Interviewer: The target is a DNA-binding helix-turn-helix protein from Capnocytophaga: MKKYTNLEEATEKVDSVLTKIRKLRLAQQLSCEQMGDILGVDTTTYRRIENGQHRLRVETLITIAKALGTTIYSLLEEPNISHTLAEG

The starting nanobody, numbered sequentially, is: QVQLQESGGGLVQAGGSLRLSCAASGSISSFNNMGWYRQAPGKEREFVAGIYSLGFTIYADSVKGRFTISRDNDTVYLQMNSLKPEDTAVYYCAAMRILSSATGEPVMYWGQGTQVTVSS

Folding the sequences together gives this model.
């Protein structure tokens, strides 16, 4: 069984954050073009950020959170495993 | 139960102005953001303007410089200046709430809509 490294755990965390970002954007009917305009990047660059194909800087994450009506704390929060397991 | 009520729609001449208002009922401190959308006959609903909990605003390109969104608590206003016939549509107020910060699950709430008609 392969042990996860701290970097691999952080990468999985970022993927979870990007999933939340996509859900919030789609629910609000915001385009990648509109997100790019907010960040000062072109549409292709934003799409790559959201798909995990471009680095996600902290400044970028803060700006995305504001644009989507959330906080970096909420984006980084992990599901409550004890509540999830008890319900499930 | 969240209810959104729009007002301020009507008939106006091209070049004129209208101000839309949207009030939310009940306890409203939990909304993450509010905004305006519109739907013209035979077209898909499109985003117009949004205002977020920290005062950040976003506009569709077609309305930039002409429309201004503002917010007082969970009451949202859309000031529409220099109106054009292509702005004719039903305008919907919308709000978003994140039900669980752990999952990030969003829920959208919609008003009933108010008609804006711009005659040439």
């Amino acid at each position: 069984m392969k042990k996860y490294t701290n970097l691999e755990e952080a990468t999985e965390k970022v993927d979870s954050v990007l999933t939340k970002i996509r859900k919030l954007r789609l629910a609000q009917q915001l385009s990648c073009e509109q997100m790019g305009d907010i960040l000062g990047v072109d549409t292709t660059t934003y799409r790559r950020i959201e798909n995990g194909q471009h680095r996600l800087r902290v400044e970028t994450l803060i700006t995305i959170a504001k644009a989507l009506g959330t906080t970096i704390y909420s984006l980084l929060e992990e599901p409550n495993i004890s509540h999830t397991l008890a319900e499930g | 139960q969240v209810q959104l009520q729009e007002s301020g729609g009507g008939l106006v001449q091209a070049g004129g102005s209208l101000r839309l208002s949207c009030a939310a009922s009940g306890s409203i401190s939990s909304f993450n953001n509010m905004g305006w959308y519109r739907q013209a006959p035979g077209k898909e609903r499109e985003f117009v303007a949004g205002i977020y909990s920290l005062g950040f605003t976003i506009y569709a390109d077609s309305v930039k410089g002409r429309f201004t969104i503002s917010r007082d608590n969970d009451t949202v206003y859309l000031q529409m200046n220099s109106l054009k016939p292509e702005d004719t549509a039903v305008y919907y107020c919308a709000a978003m709430r994140i039900l669980s910060s752990a999952t990030g699950e969003p829920v959208m709430y919609w008003g009933q809509g108010t008609q804006v008609t711009v005659s040439s």

Designer: Every structure and effect on binding here is computed, a presumably sensible estimate rather than a measurement.

Interviewer: What do S101T and P106V do in the binder's CDR3 loop?

Designer: The modelled interface deteriorates, so the starting design remains our reference. There, S101 hydrogen-bonds to target E77, and P106 rests against target K23, L24 and A27. The variant cannot be placed reliably, so its contacts offer no explanation.

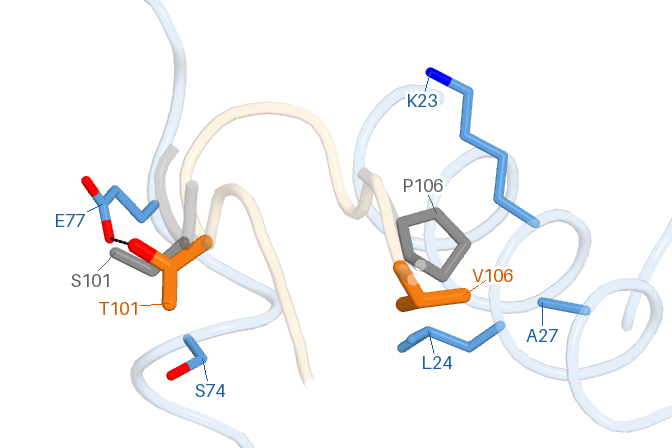
S101T and P106V, with old side chains gray, new ones orange, and target residues including K23, L24, A27 and E77 blue. Dashes in these pictures mark polar contacts in a single prediction; the description keeps to bonds found in a majority of the models.

Interviewer: And S101R, T103H and E105Q in the same loop?

Designer: The modelled interface deteriorates sharply. Binder T103 only grazes target K20, but E105 forms a salt bridge with target K23, which neutral glutamine cannot keep. That loss may matter, as may arginine's bulk at 101, though the new arrangement is uncertain.

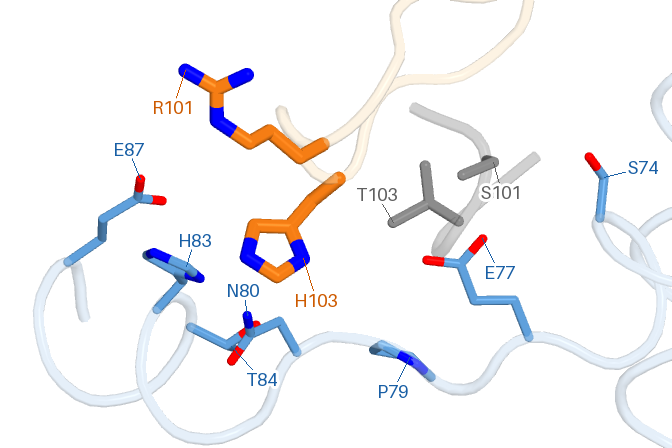
S101R and T103H overlaid on the reference pose, near target S74, E77 and H83.

Interviewer: How about F56Y in CDR2 with M96L in CDR3?

Designer: The modelled interface holds about level, and neither edit is kept. F56 touches target I38 and A67, whereas Y56 meets target K66. L96 retains methionine's contact with target Q28 but not L24, and binder Y52 loses its hydrogen bond to Q28. These conservative replacements seem tolerated.

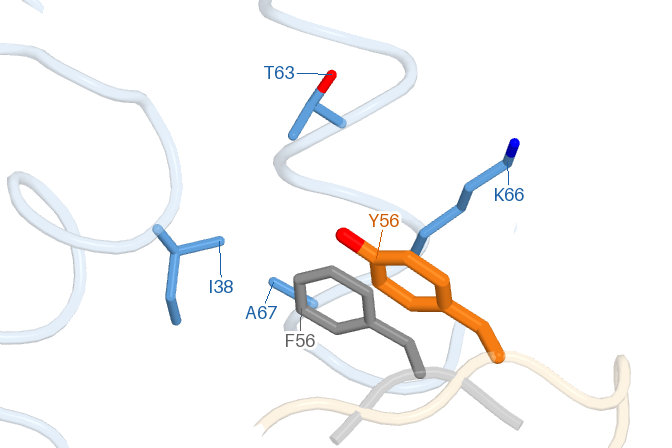
F56Y beside target I38, K66 and A67.

Interviewer: What happens with F56T and T103D?

Designer: There is a large deterioration in the modelled interface. Threonine probably cannot cover target I38 and A67 as the ring does, while aspartate adds charge at a marginal CDR3 position. Without a dependable pose, either could be responsible.

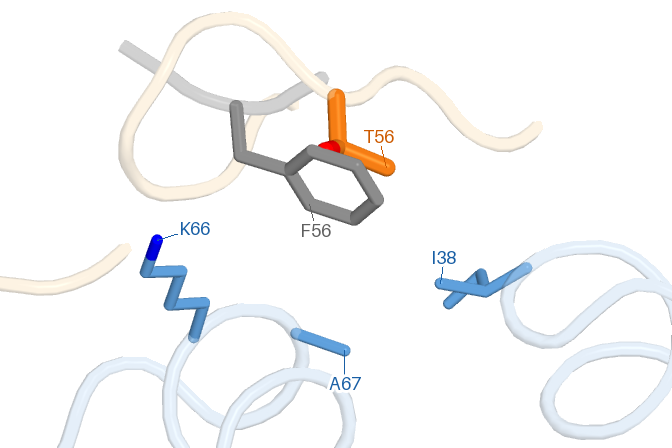
F56T with target I38, K66 and A67.

Interviewer: Where do G104N and P106I in CDR3 lead?

Designer: To a modelled interface that deteriorates. G104 brushes target K20 and L24, and P106 lies along the same helix. Glycine permits unusual backbone angles and proline restricts them, so replacing both may reshape the loop, but the new contacts are unresolved.

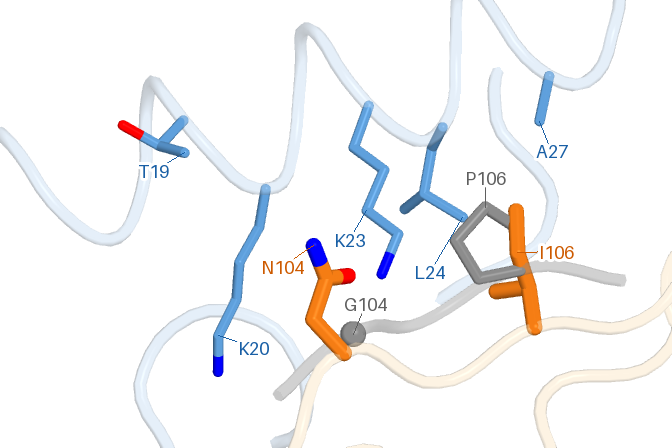
G104N and P106I near target K20, K23, L24 and A27.

Interviewer: What about S101D with E105Y?

Designer: The modelled interface deteriorates, and the binder's placement is unclear. In the reference geometry, aspartate would face the like charge of target E77, and tyrosine would give up the salt bridge to target K23. Both are plausible costs.

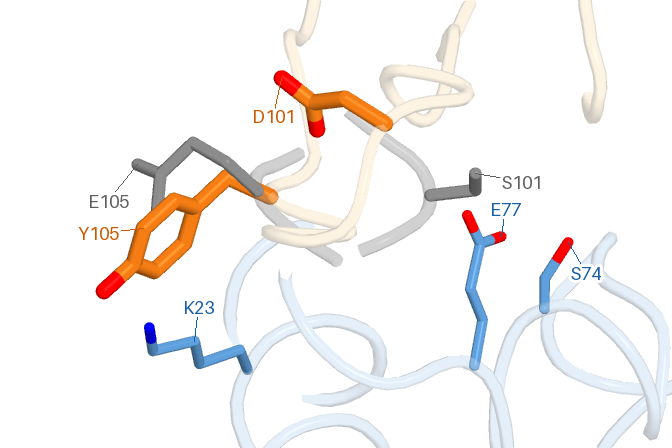
S101D and E105Y overlaid on the reference pose, with target K23, S74 and E77.

Interviewer: Suppose CDR1 takes N32Y and N33H, and CDR2 takes I58Y?

Designer: The modelled interface deteriorates badly. N32 hydrogen-bonds to the backbone of target G69, N33 to target Q28 and the L68 backbone, and I58 leans on target I38 and A67. Rings may crowd these close contacts, although no trustworthy pose shows it.

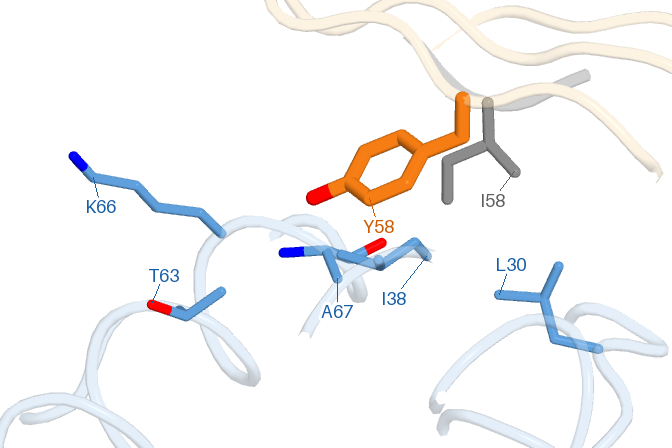
I58Y among target L30, I38 and A67.

Interviewer: How do Y52L and F56Y fare together in CDR2?

Designer: The modelled interface comes out much the same, so the reference stands, yet the binder shifts. Y52 hydrogen-bonds to target Q28 and touches A67 and L68; L52 instead meets target L30. Y56 lies against target Q34, D37 and I38, hydrogen-bonding to D37, and binder L54 reaches target A67. Framework Y37 loses its hold on target Q28 and Q29, perhaps cancelling the gains.

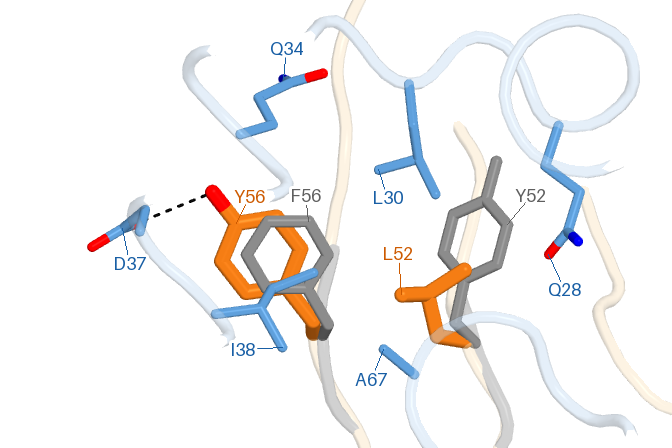
Y52L and F56Y near target L30, Q34, D37 and I38, with the old binder superimposed on the new pose.

Interviewer: What comes of F56L and T103F?

Designer: The modelled interface deteriorates. Leucine stays hydrophobic but offers target I38 and A67 less surface, and phenylalanine adds bulk where binder T103 hardly engages. With the pose unsettled, these are only possible causes.

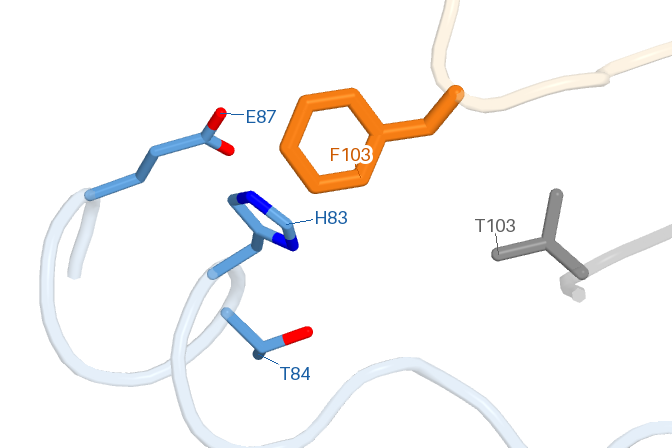
T103F overlaid on the reference pose, near target H83, T84 and E87.

Interviewer: And G104D, P106I and M108Q, all in CDR3?

Designer: They bring a steep deterioration of the modelled interface, with no reliable placement. Besides replacing the loop's glycine and proline, they put a polar amide where M108 touches target A27 and Q28. Loop shape and nonpolar contact may both suffer.

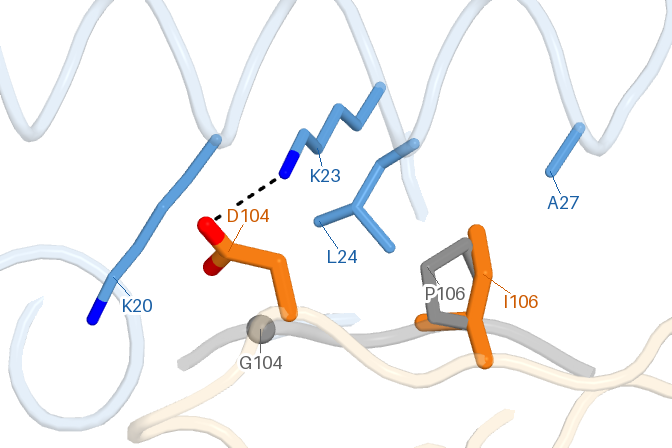
G104D and P106I beside target K20, K23, L24 and A27.

Interviewer: This step spans the three loops: N32H, Y52I and M96S. What follows?

Designer: The modelled interface deteriorates greatly. Serine is probably too short to replace M96 against target L24 and Q28, isoleucine cannot make Y52's hydrogen bond to Q28, and histidine may disturb the bond to target G69. The variant's structure is too uncertain to say which matters.

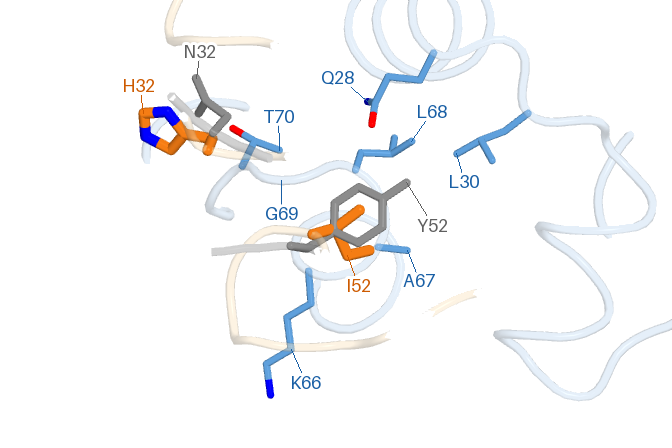
Y52I and N32H overlaid on the reference pose, near target Q28, A67, L68 and G69.

Interviewer: What about I58N with M108D?

Designer: Again the modelled interface deteriorates severely, leaving no credible pose. Hydrophobic side chains turn polar at 58, beside target I38 and A67, and charged at 108, beside target A27 and Q28. Burying an unpaired aspartate could be costly, but this step doesn't separate the edits.

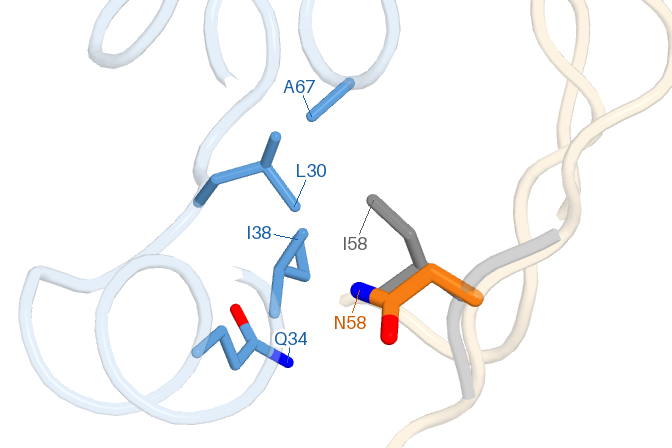
I58N overlaid on the reference pose, with target L30, Q34, I38 and A67.

Interviewer: And L54I in CDR2 with M96R?

Designer: The modelled interface deteriorates by a wide margin. Binder L54 has no consistent contact, whereas M96 sits against target L24 and Q28. A long, charged arginine there is the likelier problem, though the new contacts are unknown.

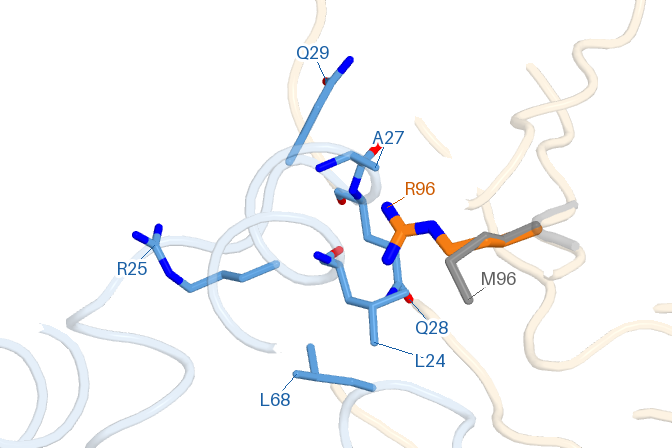
M96R overlaid on the reference pose, near target L24, R25 and Q28.

Interviewer: What happens when Y52L, L54I and F56Y come together?

Designer: The modelled interface improves, and this becomes the reference. The binder shifts, with L52 against target L30 and A67. Y56 spans target Q34, D37 and I38 and hydrogen-bonds to D37. Position 54, previously idle, now contacts target I38, K66 and A67, while framework Y37 lets go of target Q28.

Since Y52L with F56Y is about neutral, L54I makes the difference in this background. Isoleucine branches nearer the backbone than leucine, which may fit that largely nonpolar patch better.

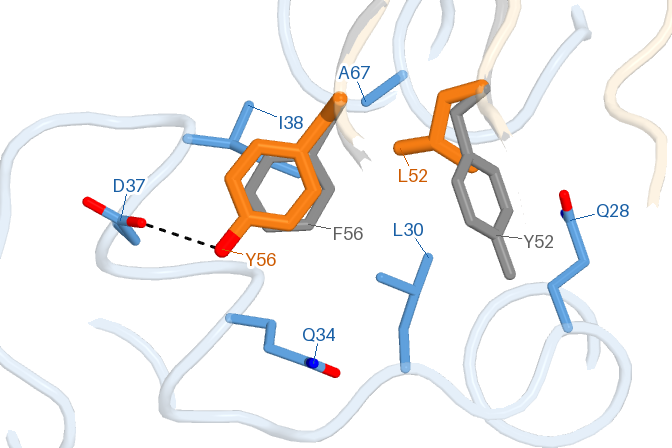
Y52L and F56Y with target L30, D37, I38 and A67, the old binder superimposed on the new pose.

Interviewer: From there, what do I58N and G104A do?

Designer: The modelled interface improves again, and both edits join the reference. I58, which now touches target L30, gives way to an amide that hydrogen-bonds to the backbone of target Q29. G104 only skims target K23, whereas alanine contacts target K20, and the backbone of binder A102 gains a hydrogen bond to K20. Either edit could be responsible. The earlier result with I58N may reflect its partner M108D or the older pose.

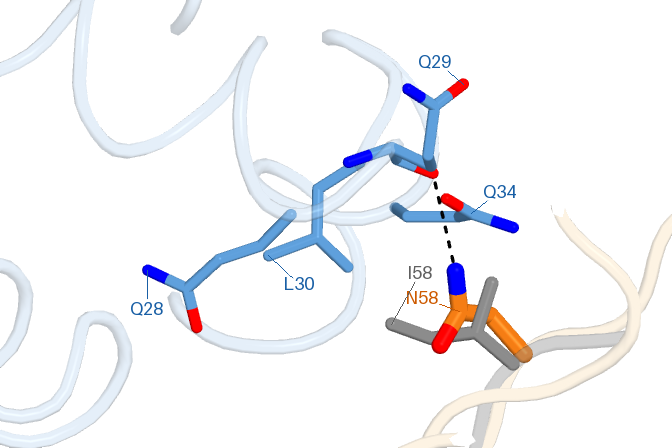
I58N beside target Q28, Q29, L30 and Q34.

Interviewer: How about N33Q and S101T?

Designer: The modelled interface is essentially unchanged, and so the reference stays. N33 hydrogen-bonds to target Q28 and the A67 backbone; the longer Q33 bonds to the Q28 backbone instead, while binder N32 picks up the backbone of target G69. T101, like serine, makes only glancing contact with target S74 and E77.

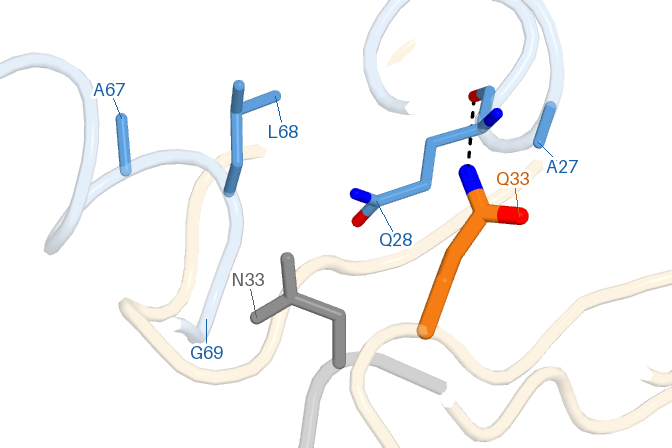
N33Q near target Q28, A67 and G69.

Interviewer: What do S101T and P106V give on this reference?

Designer: An improvement in the modelled interface, so both are carried forward. The pose shifts, and position 101 goes from the fringe to nestling against target L24, T70, S74 and L75, hydrogen-bonding to T70. Threonine's methyl and hydroxyl seem suited to that mixed surface. V106 touches target A27 and Q28, where proline touches L24 and A27. Binder N32 takes over N33's hydrogen bonds to target Q28 and the A67 backbone, and also bonds to the L68 backbone.

The same pair sets the starting design back, so its benefit appears to depend on the intervening edits. T101 stays peripheral when paired with N33Q, hinting that replacing proline helps it settle.

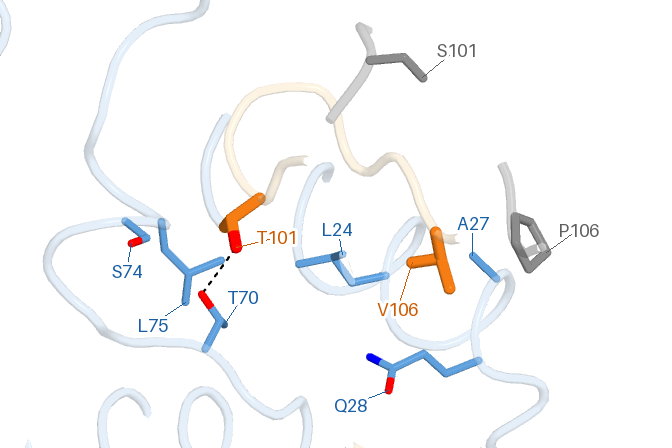
S101T and P106V with target L24, A27, Q28, T70 and L75, the old binder superimposed on the new pose.

Interviewer: What about M96T, I98S and A102Q in CDR3?

Designer: The modelled interface deteriorates heavily, and the edits are dropped. As the binder moves, T96 keeps target Q28 but loses Q29. I98 covers target L24, Q28 and G69, whereas serine reaches only T70. Q102 engages target E77, E78 and P79 more than alanine does, but binder T101 loses target L24, and Y37 its hydrogen bond to target Q29. Reduced hydrophobic bulk at the centre probably outweighs the gain at the edge.

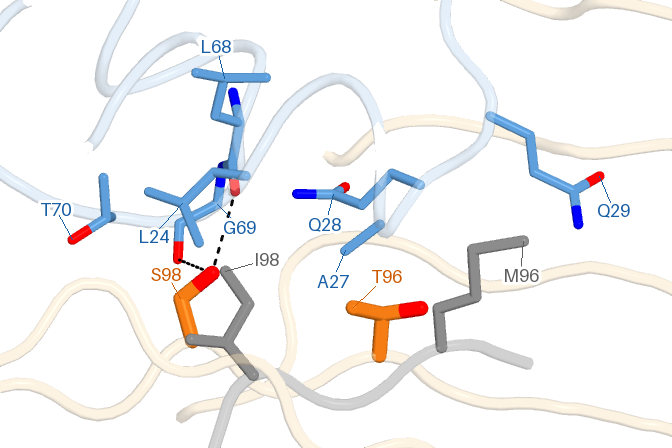
I98S and M96T near target L24, Q28, Q29 and T70.

Interviewer: And Y56F with I98G?

Designer: The modelled interface deteriorates drastically, so the reference holds. Phenylalanine lacks the hydroxyl for bonding to target D37, and glycine removes the side chain covering target L24, Q28 and G69. No dependable pose emerges, and the blame cannot be assigned to one edit.

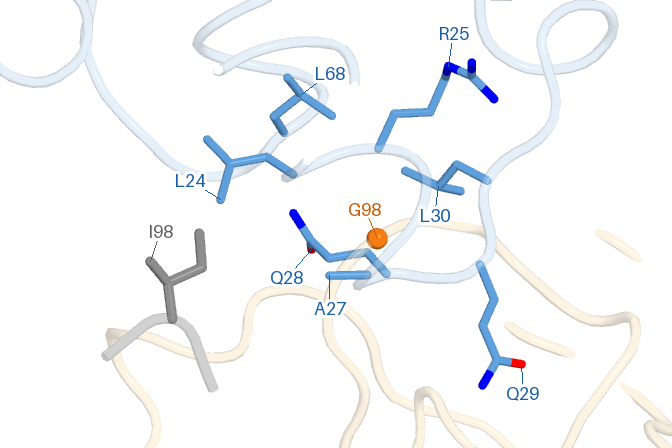
I98G overlaid on the reference pose, near target L24, Q28 and L68.

Interviewer: Which design is best overall?

Designer: The one carrying Y52L, L54I, F56Y, I58N, S101T, G104A and P106V, whose modelled interface is greatly improved over the start and confidently predicted: QVQLQESGGGLVQAGGSLRLSCAASGSISSFNNMGWYRQAPGKEREFVAGILSIGYTNYADSVKGRFTISRDNDTVYLQMNSLKPEDTAVYYCAAMRILSTATAEVVMYWGQGTQVTVSS

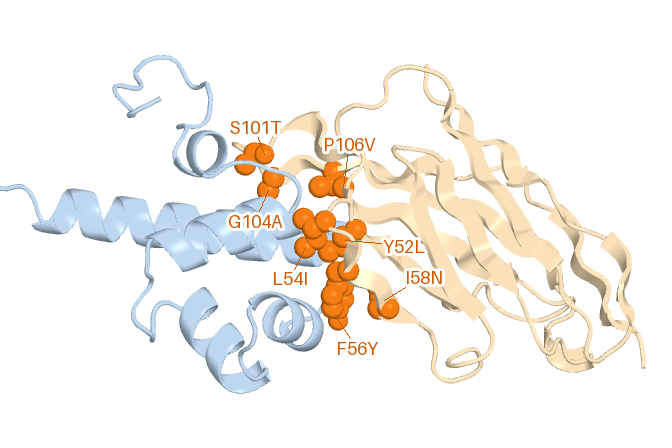
The whole final complex, with the target pale blue, the binder pale orange and side chains that differ from the start as orange spheres.

Interviewer: So what does this target want from a binder?

Designer: In CDR2, the predictions favor a combination: leucine at 52 against target L30, isoleucine at 54 against target I38, K66 and A67, and tyrosine at 56, lying across target Q34 and I38 while bonding to D37. In that setting, 58 can be asparagine, which ends up beside target Q34.

Around target Q28, they favor compact hydrogen-bonding side chains alongside hydrophobic ones. Binder N32 bonds to Q28 and the backbone of target A67 and L68, N33 to the Q28 backbone, and framework Y37 to target Q29, while M96 and I98 supply nonpolar bulk. With CDR2 in place, modest side chains suit the rest of the CDR3 contact: threonine at 101 by target L24 and T70, alanine at 104 by target K23 and L24, and valine at 106 by target A27 and Q28.

The predictions disfavor designs that shrink binder 98, remove the ring at 56, put rings in place of the CDR1 asparagines, or make 96 or 108 polar or charged. Those warnings all come from combined edits, and an edit disfavored in one background can be favored in another.